# Mutating an antibody Fv against a Fis-like protein

A surface rich in charged and polar side chains offers little hydrophobic grip, and a binder must compensate for the water it strips from each polar group. The putative Fis-like DNA-binding protein of Gammaproteobacteria posed this problem across a site made of helices and loops. All structures here were modelled, and every effect on binding is a prediction, not a measurement.

Target: MQAAIRRYLEDMGQCQPECLYRTLMAEVEPPLIEEVLRYTQGNQSKTAKILGMTRNTLRTKLQRYDIPVSNGRY

Starting Fv: VH: EVQLVQSGAEVKKPGASVKVSCKASGFPSPIRMVHWVRQRPGQGLEWIGWIDAVRDETMFDPKFQGKARITVDASISTAYLELSRLRSDDTAVYYCSRQRGKYWGQGTLVTVSS VL: AVVMTQTPLSLPVTLGQPASISCKSSQSLLGSDGDTYLNWFQQRPGQSPKRLIYLVSNRDSGVPDRFSGSGSGTDFTLKISRVEAEDLGVYYCWQGLGGVYTFGQGTKLEIK

This is the structural model for those sequences.
Amino acid sequence: MQAAIRRYLEDMGQCQPECLYRTLMAEVEPPLIEEVLRYTQGNQSKTAKILGMTRNTLRTKLQRYDIPVSNGRY
Amino acid sequence: EVQLVQSGAEVKKPGASVKVSCKASGFPSPIRMVHWVRQRPGQGLEWIGWIDAVRDETMFDPKFQGKARITVDASISTAYLELSRLRSDDTAVYYCSRQRGKYWGQGTLVTVSS
Amino acid sequence: AVVMTQTPLSLPVTLGQPASISCKSSQSLLGSDGDTYLNWFQQRPGQSPKRLIYLVSNRDSGVPDRFSGSGSGTDFTLKISRVEAEDLGVYYCWQGLGGVYTFGQGTKLEIK
Repeated sequence: MQAAIRRYLEDMGQCQPECLYRTLMAEVEPPLIEEVLRYTQGNQSKTAKILGMTRNTLRTKLQRYDIPVSNGRY
Repeated sequence: EVQLVQSGAEVKKPGASVKVSCKASGFPSPIRMVHWVRQRPGQGLEWIGWIDAVRDETMFDPKFQGKARITVDASISTAYLELSRLRSDDTAVYYCSRQRGKYWGQGTLVTVSS
Repeated sequence: AVVMTQTPLSLPVTLGQPASISCKSSQSLLGSDGDTYLNWFQQRPGQSPKRLIYLVSNRDSGVPDRFSGSGSGTDFTLKISRVEAEDLGVYYCWQGLGGVYTFGQGTKLEIK
């Protein structure tokens, strides 16, 4: 994790704080959410609980990242 | 400034193919799920199918299976709908859509006539 | 496949009066995750569809609060508390349970 972030900072040179945070979250959150969704067999309530977020926060992120909802299957 | 911009109108003869593009810009994450929807003149919306560009997976309404093909070029944030063996009743406006219908392209008129 | 039936197909209204549009599905839209996969769209003449309501009752940002959605299982309703001129157009329900999507036939909202 740290090595990848350090490489990011060295490669980007000047990156605004908002740019870096959004860039890292857009790379990290989708696979994290998707793996937990796979583990819970698409159960969003369990997924939100495991991730330590509200169900509404999870819904917002699923839409933001365009992640397909597996057991409600779209 | 989040938007989907589609390619321009097409005029085709029966039996031809057409490829419509849908370019995404301003979205917070890379292109992934894209739906295609058509609307024939004076008629309602018909779902064609979707692609998941990350899983490389597609799903189609049965009446478009084998007729429609959906692809994504992630390097240019662009989705494509290809229709083959066009017939006059394929004349329609074709829309792309992302984020479960939150964003829509402006539509592309495809006219199929002899 | 899930069949979506909208009623009425044409809805003449008087400006300032309420309007109500029904959408019924051939099977429950309740997912195993507890969400119900029913959205409402508006299409004004000559424009692309615009999402109004997602997951039965959630308004999208920028959608006026005169629009509300309700329902469960197989029966869903879109209500407009006071119809305005810019509300004219066609309204569609759209379901996506199981990854195969279906639109209703549409309801044309028009001035009496």

Numbering is sequential along each chain. Antibody residues are marked heavy or light, and all others belong to the target. Initially, heavy Arg32 and heavy Arg55 formed salt bridges with Glu34, heavy Arg98 paired with Asp66, and light CDR1 met Gln44, Arg55 and Arg59. Each design was built on and compared with the reference, the best design so far.

Design 1. The heavy p.Asp52Trp + heavy p.Arg55Ile + light p.Tyr37Asn variant was predicted to be far less able to bind. It removed a repulsion between heavy Asp52 and Glu34, but also the salt bridge from heavy Arg55 and the hydrogen bond from light Tyr37 to Gln44. The complex could not be modelled reliably, and the starting Fv remained the reference.

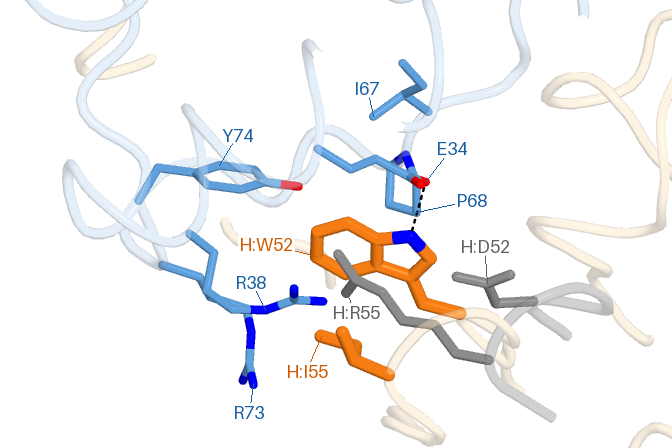
Heavy p.Asp52Trp + heavy p.Arg55Ile near Glu34 and Arg73, with old side chains gray, new ones orange and target residues blue. These views use one predicted model apiece and draw its polar contacts as dashes; the description keeps to bonds found in a majority of the models.

Design 2. The predictions made light p.Gly96Ala + light p.Leu97Phe a winner for binding. These CDR3 positions had scarcely engaged the target; now light Ala96 rested against Tyr74 and light Phe97 against Asn71, so the added bulk may have filled loose space. Heavy Arg100 also reached Leu62. This became the reference.

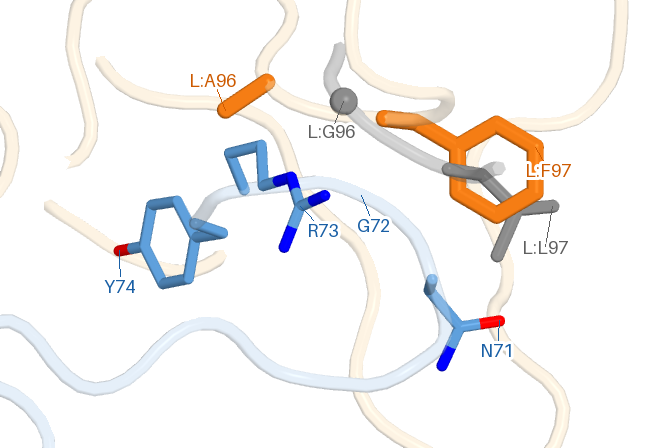
Light p.Gly96Ala + light p.Leu97Phe beside target residues Asn71 to Tyr74.

Design 3. The complex bearing light p.Asp33Trp + light p.Leu55Tyr was expected to be looser than the reference. Light Asp33 had hydrogen-bonded to Gln44, Asn71 and Arg55, whereas the bulky tryptophan bonded to the Gln41 backbone and lay against Gly42 and Asn43. Light position 55 exchanged Tyr74 for Arg59. Neither mutation was kept.

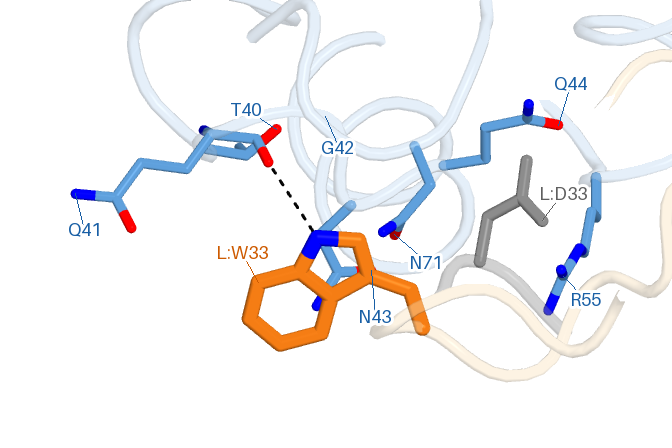
Light p.Asp33Trp among target Gln41, Asn43, Gln44 and Arg55.

Design 4. The computed outcome of heavy p.Ser29Tyr + heavy p.Gln99Tyr + heavy p.Arg100Ala was a gain in binding. Heavy Tyr29 gave up serine's hydrogen bond to the Arg64 backbone but spread across Arg22, Ala26, Arg64 and Tyr65, while heavy Tyr99 leaned on Gln63 and Asp66. Aromatic rings pack well along long polar side chains, which perhaps outweighed losing heavy Arg100's hydrogen bonds and heavy Arg98's salt bridge. All three mutations entered the reference.

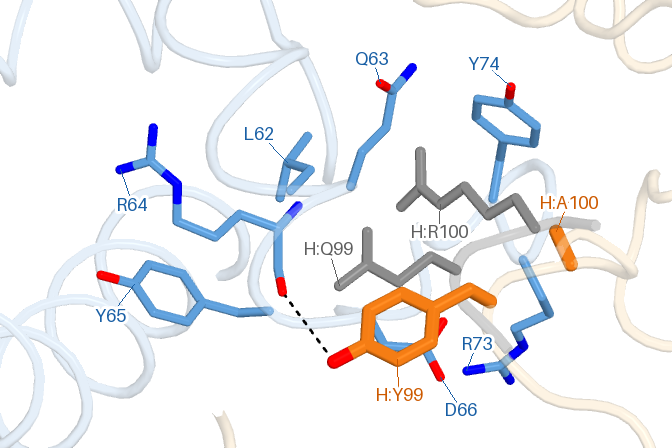
Heavy p.Gln99Tyr + heavy p.Arg100Ala near target residues Leu62 to Asp66.

Design 5. The heavy p.Arg32Asn + heavy p.Tyr99Phe + light p.Tyr101Thr variant was predicted to bind far less well and was dropped. Asparagine could not preserve heavy Arg32's salt bridge to Glu34, and the ring beside Gln63 and Asp66 lost its hydroxyl. Light Tyr101 had no lasting contact to lose. No trustworthy structure emerged.

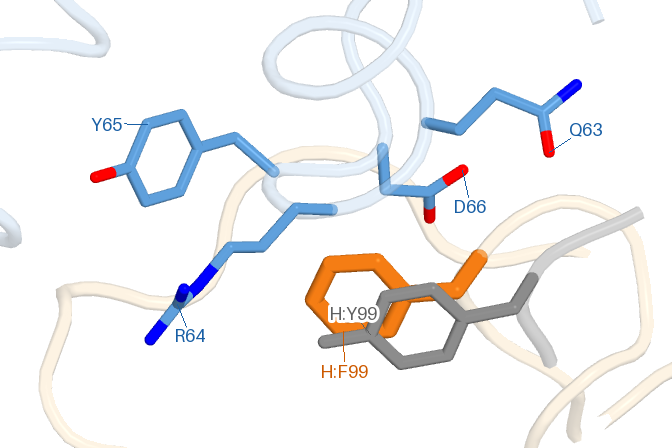
Heavy p.Tyr99Phe beside target Gln63 and Asp66.

Design 6. Modelling marked heavy p.Tyr29Gly + heavy p.Tyr99Arg + light p.Phe97Tyr as a loser for binding by a wide margin. It removed both recently added rings from the target's helices and put a hydroxyl on the ring against Asn71. The Fv found no convincing placement, and the reference stood.

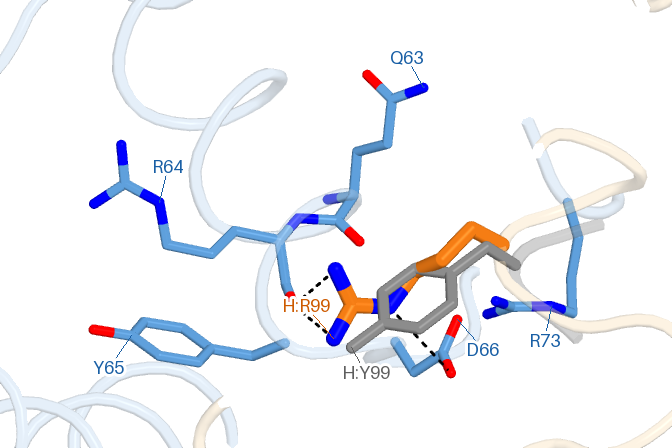
Heavy p.Tyr99Arg with target Gln63, Arg64, Asp66 and Arg73.

Design 7. The complex bearing light p.Gly31Ser + light p.Asp35Thr + light p.Tyr54Phe was predicted to be tighter, and it became the reference. Light Thr35 replaced salt bridges to Arg55 and Arg59 with a hydrogen bond to Arg55; the other mutated residues made little contact. Exposed salt bridges often contribute little because water competes for the charges. The benefit may have been indirect, as light Leu29 and light Tyr37 gained contacts with Asn71, and light Ala96 with Ser70.

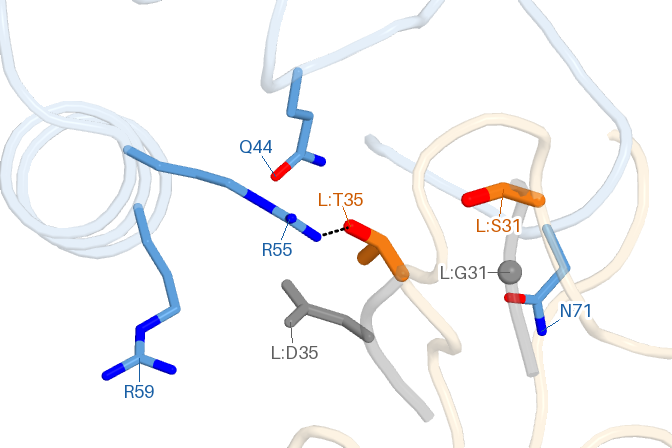
Light p.Gly31Ser + light p.Asp35Thr near target Arg55, Arg59 and Asn71.

Design 8. The predicted outcome of heavy p.Tyr29Gly + light p.Thr35Asn + light p.Tyr37Arg was a large loss of binding, so it was discarded. Light Tyr37 had linked Gln44 with Val69, Ser70 and Asn71, a role that flexible arginine might fill poorly. Heavy Tyr29's ring was gone too, and the new contacts could not be determined.

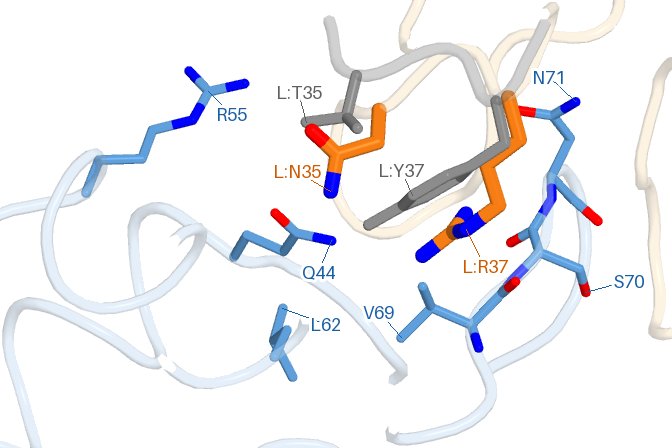
Light p.Thr35Asn + light p.Tyr37Arg, overlaid on the reference pose, near target Gln44, Arg55 and Val69.

Design 9. The heavy p.Tyr29Leu + light p.Thr35Asn + light p.Leu55Ala variant was expected to be much less able to bind and was set aside. It shrank the side chains against the Tyr65 patch and Arg59, and changed the hydrogen-bond partner of Arg55. Lost packing was plausible, but no dependable structure showed it.

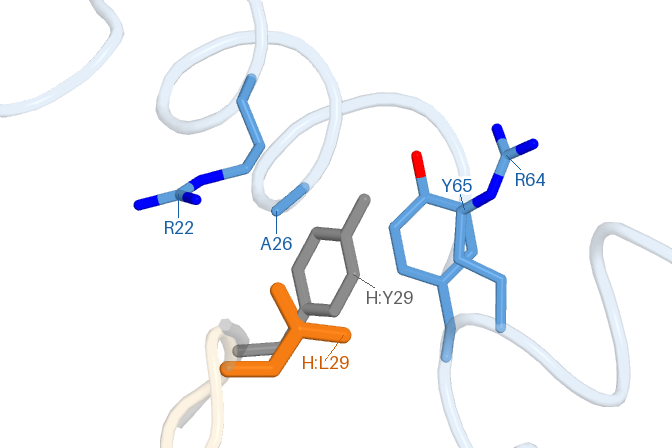
Heavy p.Tyr29Leu, overlaid on the reference pose, facing target Arg22, Ala26, Arg64 and Tyr65.

Design 10. The predictions made light p.Leu55Val + light p.Phe97Gly + light p.Gly98Phe a decisive loser for binding. Moving the ring along by one residue sacrificed its packing against Asn71 and Gly72, as well as light Gly98's backbone hydrogen bonds to Ser70 and Asn71. The shorter light Val55 no longer held Arg59. Nothing was retained.

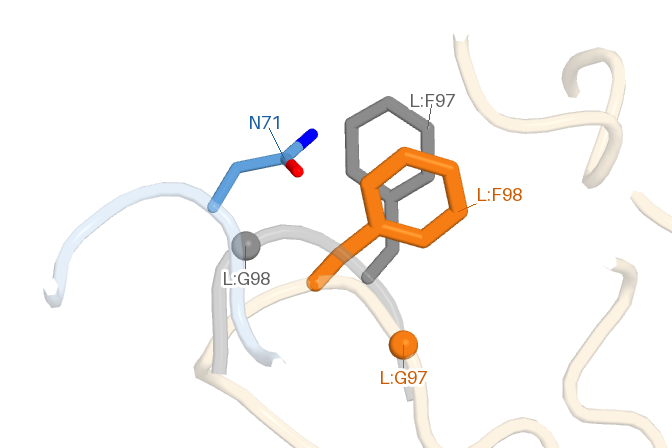
Light p.Phe97Gly + light p.Gly98Phe beside target Asn71, with the reference overlaid on the new pose.

Design 11. The complex bearing heavy p.Tyr99Phe + light p.Phe97Ile + light p.Gly98Leu was modelled as far looser and was rejected. Heavy Phe99 still covered Gln63 and Asp66, but lacked the reference's backbone hydrogen bond to Asp66. Light Ile97 and light Leu98 both lost hold of Asn71, suggesting that this loop's fit depended on side-chain shape.

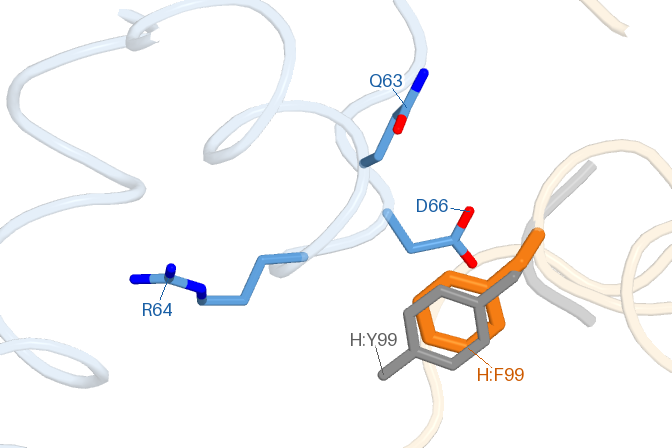
Heavy p.Tyr99Phe near target Gln63, Arg64 and Asp66.

Design 12. The computed outcome of heavy p.Ala100Arg + light p.Gly34Gln was a loss of binding. Where alanine had grazed Asp66, the restored arginine merely skimmed Asp66 to Ser70, and light position 34 stayed out of steady contact. Heavy Tyr99's hydrogen bond to Asp66 disappeared. The reference was unchanged.

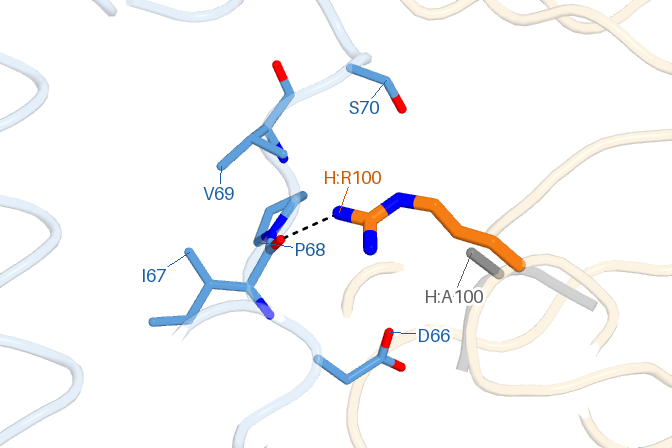
Heavy p.Ala100Arg along target residues Asp66 to Ser70.

Design 13. The heavy p.Ala100Arg + light p.Thr35Asp variant was predicted to bind less well and was not kept. These reversions recovered a hydrogen bond to the Ile67 backbone and the salt bridges to Arg55 and Arg59. However, heavy Tyr99's bond to Asp66 and light Leu29's packing against Asn71 were lost, so attractive local pairings may have compromised the wider fit.

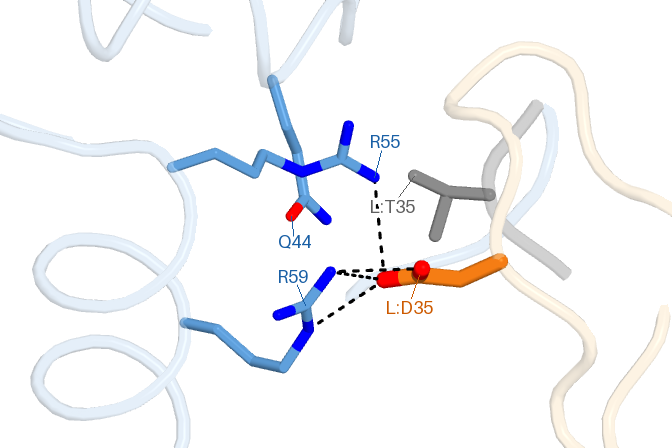
Light p.Thr35Asp with target Gln44, Arg55 and Arg59.

Design 14. Modelling marked heavy p.Pro28Ser + light p.Leu29Val + light p.Asp33Gly as a loser for binding. Glycine could not replace light Asp33's hydrogen bonds to the Gln44 and Ser45 backbone, whose amide groups would suit a carboxylate. Heavy Ser28 only brushed Arg22, and light Val29 fell short of Asn71. The reference stood.

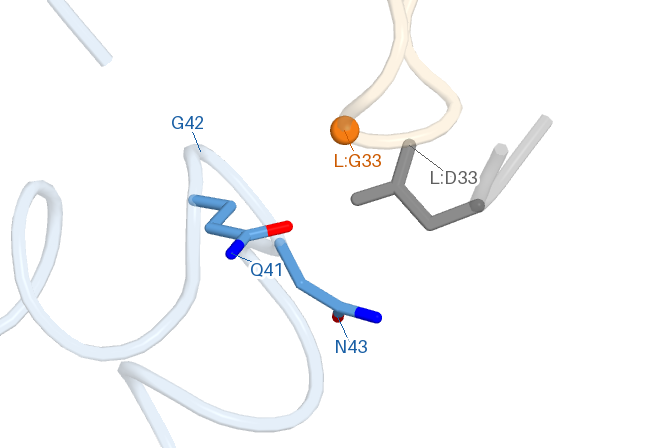
Light p.Asp33Gly near target Gln41 to Asn43, with the reference overlaid on the new pose.

Design 15. The complex bearing heavy p.Tyr29Trp + heavy p.Met33Tyr + light p.Tyr37Ser was expected to be much looser and was abandoned. It enlarged the residues facing the Tyr65 patch and Pro68, while removing the ring between Gln44 and Val69. Without a reliable structure, crowding could not be distinguished from lost contact.

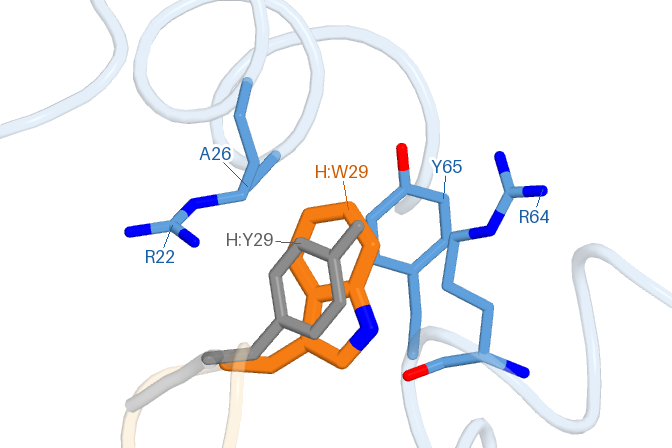
Heavy p.Tyr29Trp, overlaid on the reference pose, facing target Arg22, Ala26, Arg64 and Tyr65.

Design 16. The predicted outcome of heavy p.Tyr29Asn + light p.Ser32Pro + light p.Asp33Gly was a large loss of binding. Of the tyrosine's partners, heavy Asn29 retained only Tyr65. The Fv shifted, with light Pro32 grazing Gln41 and light Gly33 bonding to Gln41 and Asn43, while light Thr35 lost its bond to Arg55 and light Tyr37 its bond to Gln44. The mutations were dropped.

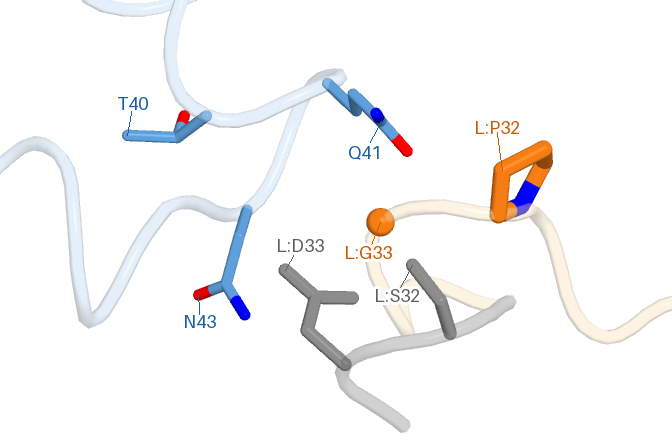
Light p.Ser32Pro + light p.Asp33Gly near target Thr40, Gln41 and Asn43, with the reference overlaid on the new pose.

Design 17. The heavy p.Ala100Tyr + light p.Ala96Asp variant was predicted to be far less able to bind and was discarded. Heavy Tyr100 made only glancing contact. Light Asp96 bonded through its backbone to Ser70 but lost alanine's packing there and its hydrogen bonds to Asn71, perhaps because a charged group fitted poorly in such close quarters.

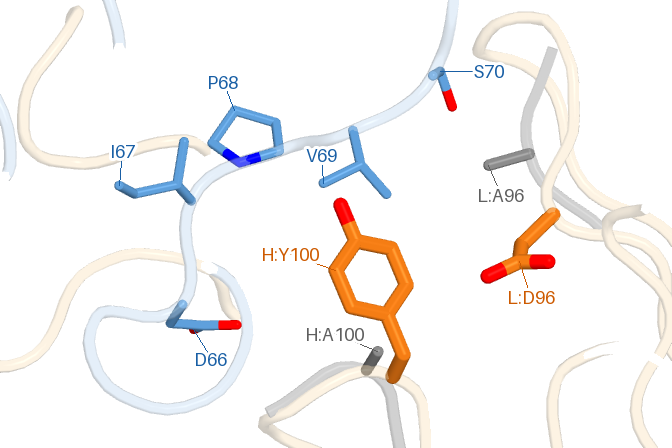
Heavy p.Ala100Tyr + light p.Ala96Asp along target residues Asp66 to Ser70.

The best overall was design 7, which also carried the mutations of designs 2 and 4. It was predicted to bind far better than the starting Fv, with moderate confidence in its modelled interface.

Final Fv: VH: EVQLVQSGAEVKKPGASVKVSCKASGFPYPIRMVHWVRQRPGQGLEWIGWIDAVRDETMFDPKFQGKARITVDASISTAYLELSRLRSDDTAVYYCSRYAGKYWGQGTLVTVSS VL: AVVMTQTPLSLPVTLGQPASISCKSSQSLLSSDGTTYLNWFQQRPGQSPKRLIFLVSNRDSGVPDRFSGSGSGTDFTLKISRVEAEDLGVYYCWQAFGGVYTFGQGTKLEIK

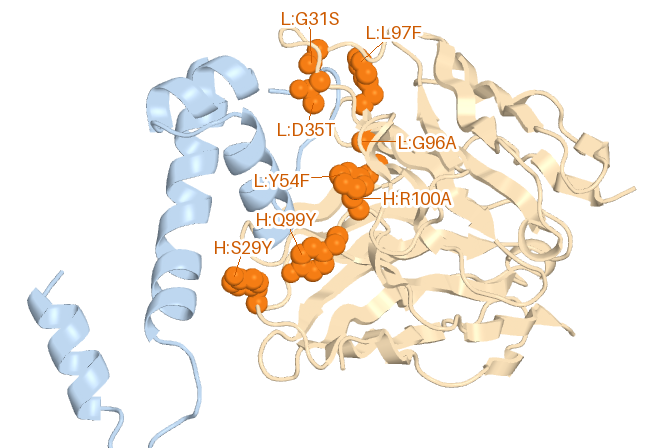
The final complex, with the target pale blue, the Fv pale orange and side chains that differ from the start as orange spheres.

Because mutations always came in groups, preferences at single positions remained inferences. On the target's helices, the predictions favored tyrosine at heavy 29, across Arg22, Ala26, Arg64 and Tyr65, and at heavy 99, against Gln63 and neighbouring Asp66, followed by a small alanine at heavy 100. Heavy Arg32 and heavy Arg55 supplied the countercharge for Glu34. Around Gln44 and Arg55, the predictions favored hydrogen bonding by light Asp33, light Thr35 and light Tyr37. Along Ser70 to Gly72, they favored a small residue, a phenyl ring and a glycine at light 96 to 98, allowing the backbones to pair. They disfavored designs that replaced these tyrosines, enlarged heavy 100 or light 98, charged light 96, or regained salt bridges at the expense of the surrounding fit.